The target was the Thoeris protein ThsB, a bacterial TIR-like domain-containing protein.

Target sequence: MPSNYSIFYVDEPFNEYAAGALIQRDYFFYNQLKTWKTQDEQFLFDDIHAKKYDVRDGSDWEGVLKPRIKERLNRADNIILILSEDTFQSRSLKEELEYGIGRLRLPVIVIYTEIREKKDMLVSGKNNMNFKVHYFWNKLPLFKKLKSQVPVLHVPFNKEMVAKALKKNNFVKNTHIKPNNYMLTM

Starting minibinder: LLPLDPPDDDDDMSEETTLENIAMYEAIVAAGDAAGDDSADIQLNRRTLPATRAYLPRKRARDA

The predicted pose of the binder on its target:
């Protein structure tokens, strides 16, 4: 089972044990993945942050957070990018993408929190991403650039599609599939 | 697993497709506004519409 490094936005400093943390920004969606894993043994989410989500806790960036991020990425088999409008604000995103994709060549599963169905990601009747997806890519130029270097699986935020994505062993470090953008067939 | 068509042309939507999508997003936003719908889906359509409109003059200039 691949170890997943999740990327998502929270206001910093973030403490996952504080009141209100479970609905703070995109931690809500990350917590949903954890909940699905708890409720369903076929939901193969192997969370690299499971002991504690502390990569945005207000500690010193150079001496503590950056090394902690890199250490976890070194152990990860892929990246789960939990993508929303809030992703554009992330301070740590640059380091996570440059090290995780640029240096480590980790494949990426992108979960679009604001899109519920596969058909809402494609141009009707075609295999091209629609303007909704391009809206996000154009707001994330570093990701847009780096994603061409690895296989990337694009998934709407719905449990069955995410569960299928997590079962795909093509999206792990050292995979043989060609760098490209992919979707599930159904 | 479906490999998508090469993304290096994904910013190069046809003018026809761009115009069709503008009309579609306008209709979705208008219906959402009339219903008072502030769901995430409608909000994404609201954000996508001006970006899609802005693409049209870039496409026309590229094709000229």
């Amino acid at each position: 089972m691949p170890s997943n490094y999740s990327i998502f936005y929270v206001d910093e400093p973030f403490n996952e044990y504080a009141a209100g943390a479970l609905i703070q920004r995109d931690y809500f969606f990350y917590n949903q993945l954890k909940t699905w894993k708890t409720q369903d043994e076929q939901f193969l989410f192997d969370d690299i942050h499971a002991k504690k989500y502390d990569v945005r806790d207000g500690s010193d960036w150079e001496g503590v957070l950056k090394p902690r991020i890199k250490e976890r990425l070194n152990r990860a088999d892929n990246i789960i990018l939990i993508l929303s409008e809030d992703t554009f604000q992330s301070r740590s995103l640059k380091e996570e993408l440059e090290y995780g994709i640029g240096r480590l060549r980790l494949p990426v599963i992108v979960i679009y929190t604001e899109i519920r169905e596969k058909k809402d990601m494609l141009v009707s009747g075609k295999n091209n991403m629609n303007f909704k997806v391009h809206y996000f890519w154009n707001k994330l130029p570093l990701f847009k650039k780096l994603k061409s270097q690895v296989p990337v699986l694009h998934v709407p935020f719905n449990k069955e599609m995410v569960a299928k994505a997590l079962k795909k062993n093509n999206f792990v470090k050292n995979t043989h599939i060609k760098p490209n953008n992919y979707m599930l067939t159904m | 697993l479906l490999p998508l068509d090469p993304p290096d042309d994904d910013d190069d939507m046809s003018e026809e497709t761009t115009l069709e999508n503008i009309a579609m997003y306008e209709a979705i936003v208008a219906a959402g506004d009339a219903a008072g719908d502030d769901s995430a889906d409608i909000q994404l359509n609201r954000r996508t519409l001006p970006a899609t409109r802005a693409y049209l003059p870039r496409k026309r200039a590229r094709d000229a």

All structures were computational models of the target–binder complex, and all binding outcomes were predictions drawn from them rather than measurements.

The first variant carried R47→A, in the binder's second helix. The arginine had formed salt bridges with target E85 and E114 and rested against Y135. After the mutation, the binder showed a large predicted loss in affinity, and the starting design remained the incumbent. The variant could not be placed reliably on the target, probably because alanine offered neither the reach nor the charge to engage the glutamates.

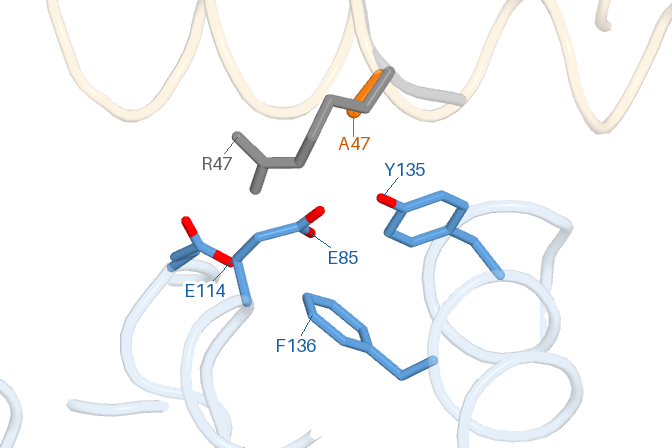
R47→A near target E85, E114 and Y135, with the variant overlaid on the earlier pose (old side chain gray, new orange, target residues blue). Dashes in these pictures mark polar contacts in a single prediction; the description keeps to bonds found in a majority of the models.

M13→F altered the binder's N-terminal loop, where methionine lay against target V123, N130 and F131. The swap made a much stronger predicted binder, which became the incumbent. Phenylalanine kept these contacts and added target H134, suggesting that a broad, rigid ring covered this partly aromatic surface better than a flexible chain.

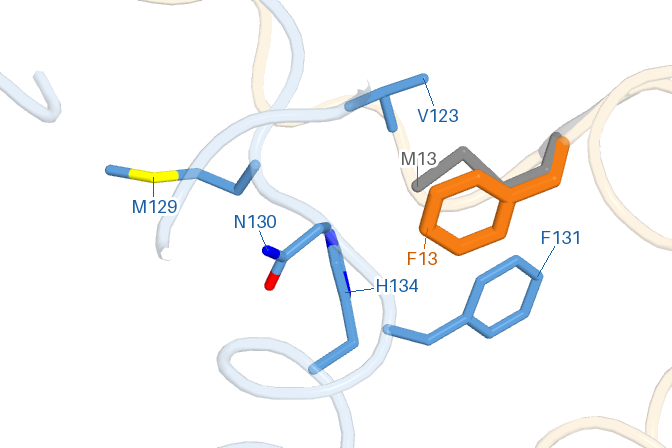
M13→F among target V123, N130, F131 and H134.

A51→F replaced a second-helix alanine that only grazed target Y135. The predicted effect on binding was positive, and the mutation was carried forward. The ring met F131, H134, Y135 and N138 along a target helix, apparently filling space that alanine had left open. This seemed to outweigh the contacts lost between the binder's loop and target K118 and K168.

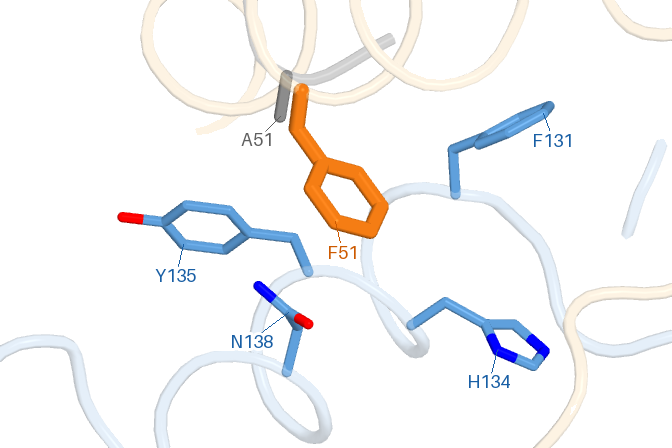
A51→F beside target F131, H134, Y135 and N138.

R47→Q substituted the arginine that paired with target E85 and E114 and, in the incumbent, also hydrogen-bonded to Y135. Modeled affinity fell sharply, and the variant was set aside. Glutamine retained only packing against Y135, the binder shifted, and its L44 lost contact with that tyrosine. A neutral polar group was apparently no substitute for a positive charge.

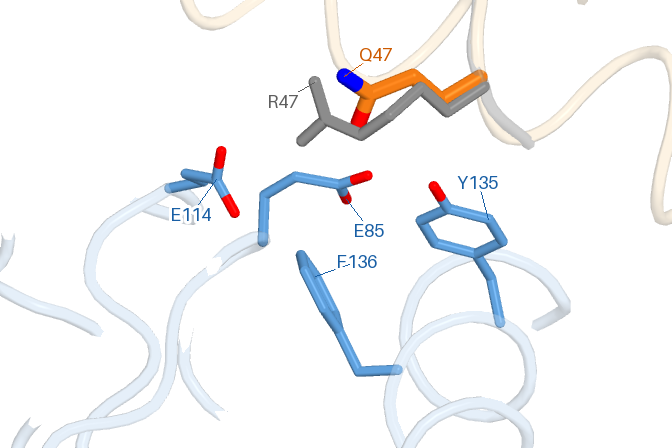
R47→Q with target E85, E114, Y135 and F136.

L2→R changed a leucine near the binder's N-terminus that touched target F171. The variant was predicted to bind about as well as the incumbent, which was retained. Arginine lay against target T185 instead, so the leucine's hydrophobic contact seemed dispensable or easily replaced.

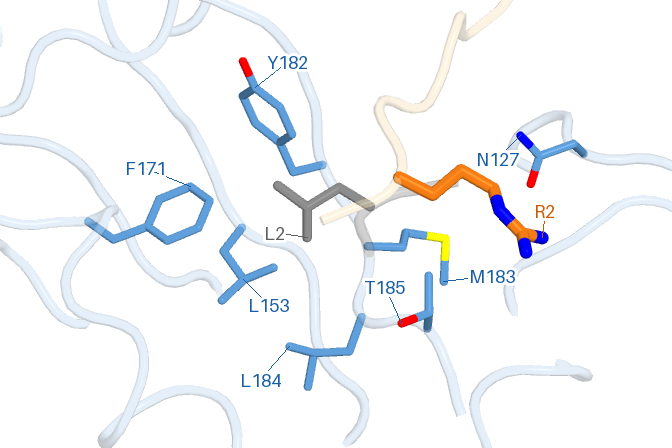
L2→R near target F171, Y182 and T185.

L1→G removed the binder's first side chain, which had brushed target K168, M183 and T185. The computed effect was neutral, and the incumbent stood. Glycine made no lasting contact, although binder P7 gained packing with target Y182, and D8 a backbone hydrogen bond with target N127. The terminal leucine had probably contributed little.

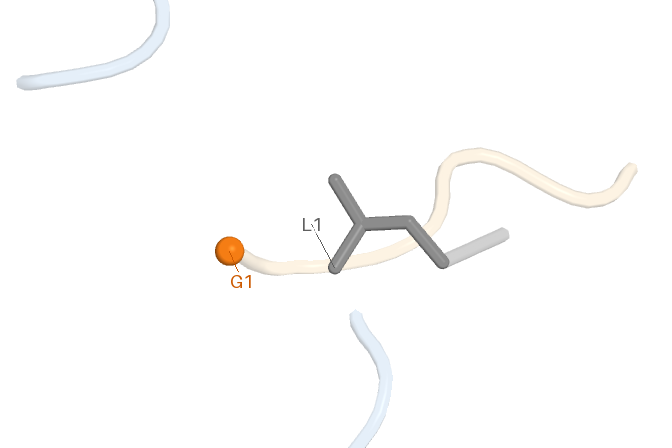
L1→G with the old binder overlaid on the new pose and no target residue close enough to draw.

L44→Q affected a second-helix leucine nestled among target E114, I115, K132, Y135 and F136. The binder showed a steep drop in predicted affinity, and the mutation was rejected. No dependable pose emerged. The leucine had occupied a site lined by aliphatic and aromatic groups, where a polar amide would likely have shed its water without adequate compensation.

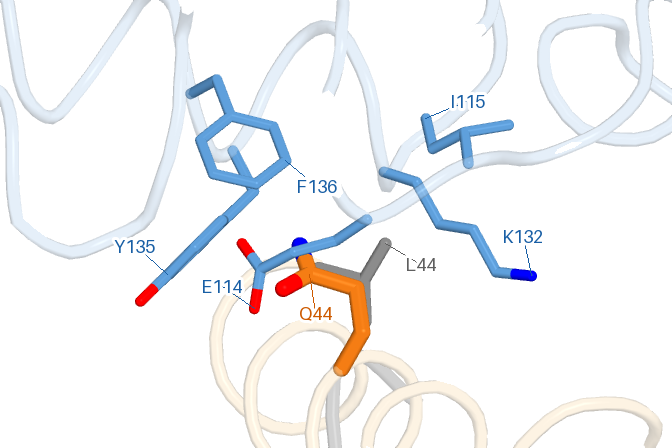
L44→Q among target I115, K132, Y135 and F136, with the variant overlaid on the earlier pose.

R47→E reversed the charge of the binder residue bridging target E85 and E114 beside Y135. This left a far weaker predicted binder, and the incumbent was kept. The model yielded no trustworthy placement, plausibly because the new carboxylate repelled the glutamates. Alanine, glutamine and glutamate had all removed the positive charge, making its loss the simplest common explanation.

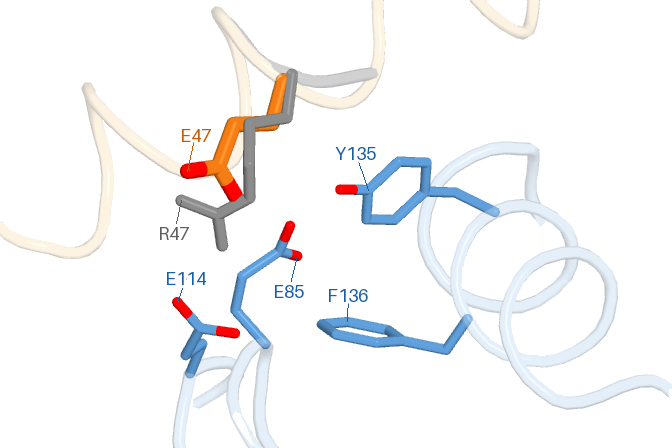
R47→E near target E85, E114 and Y135, with the variant overlaid on the earlier pose.

L2→P put proline in place of the binder leucine that touched target F171. The predicted effect was neutral, so the leucine stayed. Proline found no persistent partner on the target. Together with the arginine variant, this suggested that little depended on the side chain here.

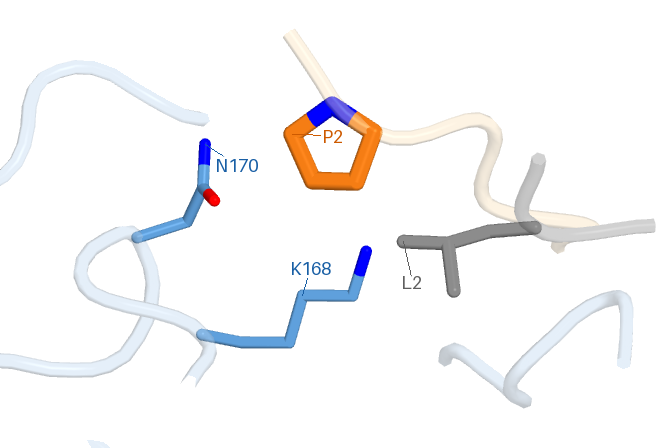
L2→P near target K168 and N170, with the old binder overlaid on the new pose.

L1→M and D10→S were introduced together in the binder's loop. The leucine had only skimmed target K168, M183 and T185, and the aspartate had no stable contact. The variant gained predicted affinity and became the incumbent, with both mutations retained. Methionine made no consistent contact, whereas S10 formed backbone-mediated hydrogen bonds with target N128 and H134. Binder L2 also gained packing with target K164, as did P6 and P7 with Y182. The loop may have settled more favorably, but neither mutation was tested alone, so neither could be credited.

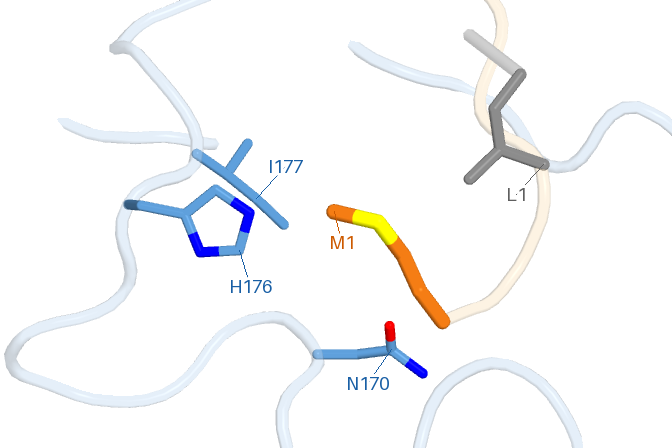
L1→M near target N170, H176 and I177, with the old binder overlaid on the new pose.

The next variant combined P3→S with F51→K. The binder's loop proline had lightly touched target M183, L184 and T185, while its phenylalanine covered F131, H134, Y135 and N138. The pair produced a weaker predicted binder and was discarded. Serine packed against and hydrogen-bonded to target T185, but lysine kept only the Y135 contact. Lost aromatic packing would fit the earlier benefit of F51, although the two mutations were not separated.

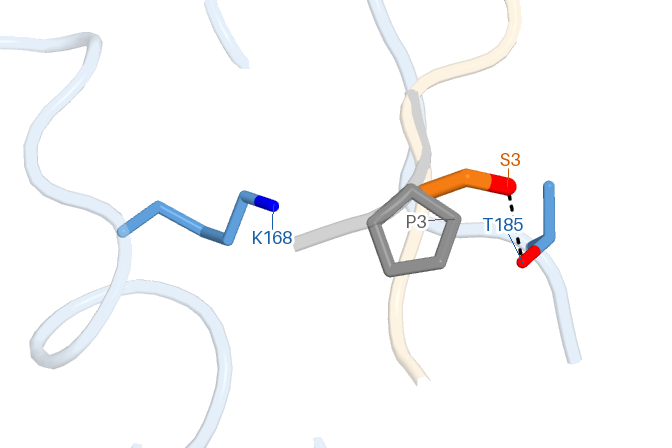
P3→S beside target K168 and T185.

P6→N exchanged a proline in the binder's loop that rested on target Y182. The modeled effect was neutral, leaving the incumbent in place. Asparagine preserved that contact and added hydrogen bonds with target N127 and N181, while binder D9 gained a salt bridge to target K147. However, binder D8 and S10 lost their hydrogen bonds to target N128, so the loop seemed to have traded comparable interactions.

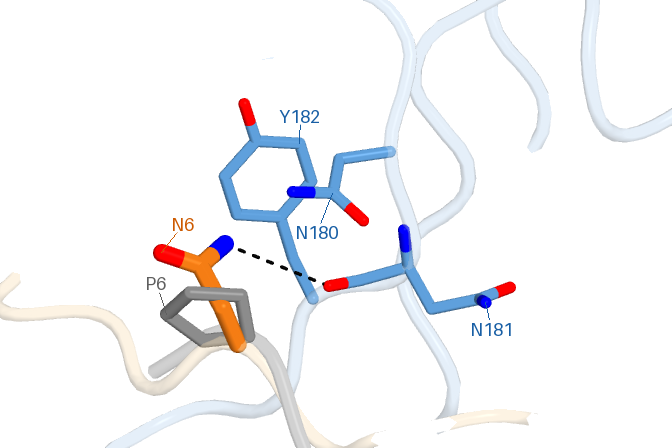
P6→N with target N180, N181 and Y182.

L4→V shortened a leucine in the binder's loop that lay against target F171 and Y182. Predicted affinity remained level with that of the incumbent, and the mutation was not adopted. Valine kept both partners and also touched target K168, M183 and L184. Either aliphatic residue appeared adequate, and the wider contact brought no evident benefit.

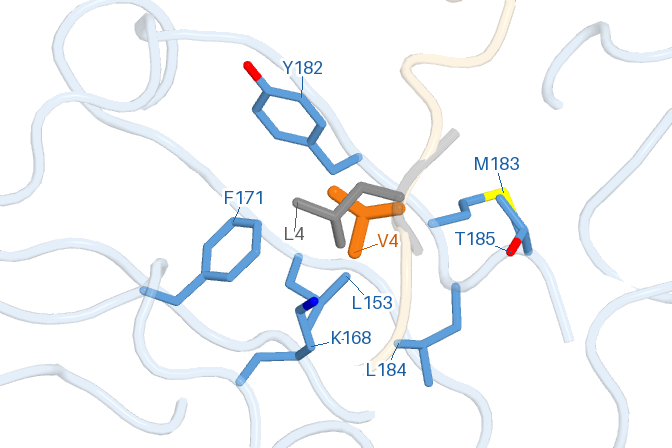
L4→V among target K168, F171, Y182, M183 and L184.

T18→Q lengthened a residue in the binder's first helix that packed against target F131. The swap left a much weaker predicted binder, and threonine was kept. Glutamine scarcely reached the ring, and the binder's loop lost the P6 contact with target Y182 and the D8 and S10 hydrogen bonds to N128, despite some new packing elsewhere. The compact, branched threonine probably fitted against F131 in a way that the longer amide could not.

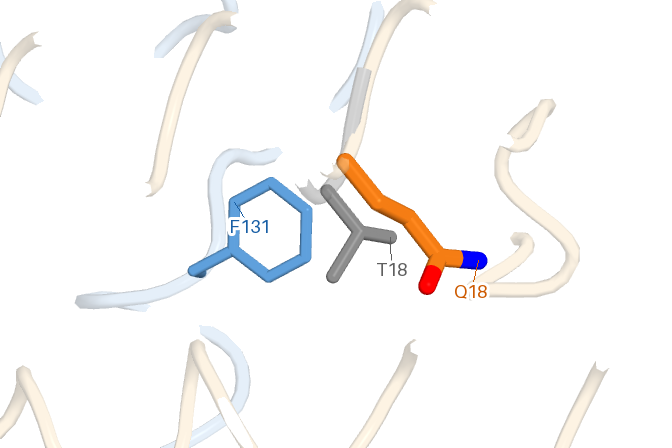
T18→Q beside target F131.

N21→Q extended a first-helix asparagine that also touched target F131. Its predicted effect on binding was neutral, and the incumbent was unchanged. Glutamine maintained the contact and additionally reached target V123, suggesting that this position had room for either amide.

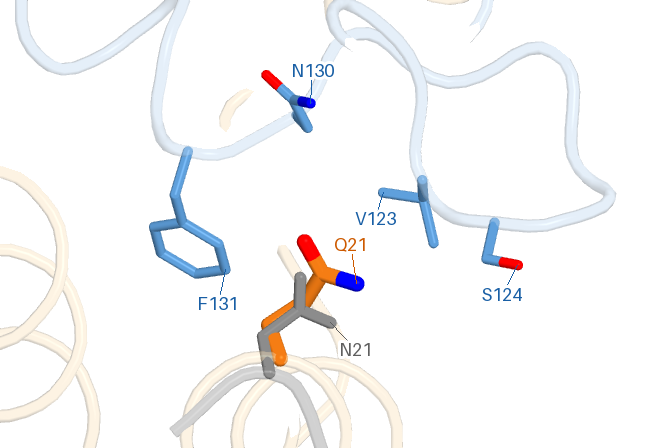
N21→Q near target V123, N130 and F131.

The best design overall carried L1→M, D10→S, M13→F and A51→F. Its interface was modeled with confidence, and it was predicted to bind far better than the starting design.

Final minibinder: MLPLDPPDDSDDFSEETTLENIAMYEAIVAAGDAAGDDSADIQLNRRTLPFTRAYLPRKRARDA

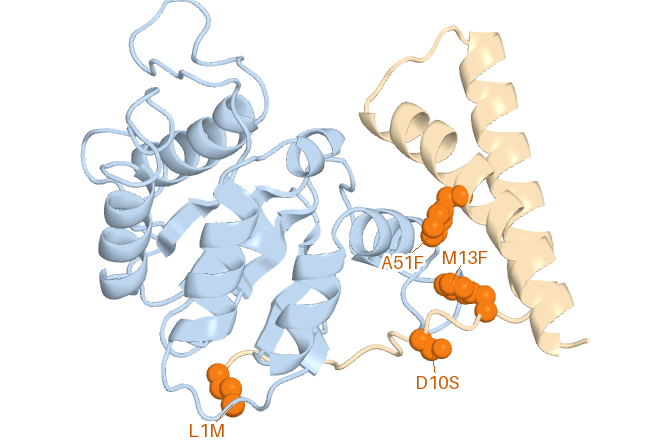
The final complex, with the target in pale blue, the binder in pale orange and the side chains that differ from the start as orange spheres.

The predictions favored a binder built around the target helix bearing F131, H134 and Y135, together with the nearby glutamates E85 and E114. On the binder, they favored arginine at position 47 to pair with those glutamates, and hydrophobic leucine at 44 against target I115, Y135 and F136. Aromatic rings at binder positions 13 and 51 improved predicted affinity, both contacting target F131 and H134, and compact threonine was preferred at 18, against F131. The changes to avoid were removing or reversing the charge at 47, placing glutamine at 44 or 18, and probably giving up the ring at 51. Serine at 10 was favored in combination with methionine at 1, whereas binder positions 1, 2, 4, 6 and 21 tolerated the single mutations tried, and new contacts there did not by themselves raise predicted affinity.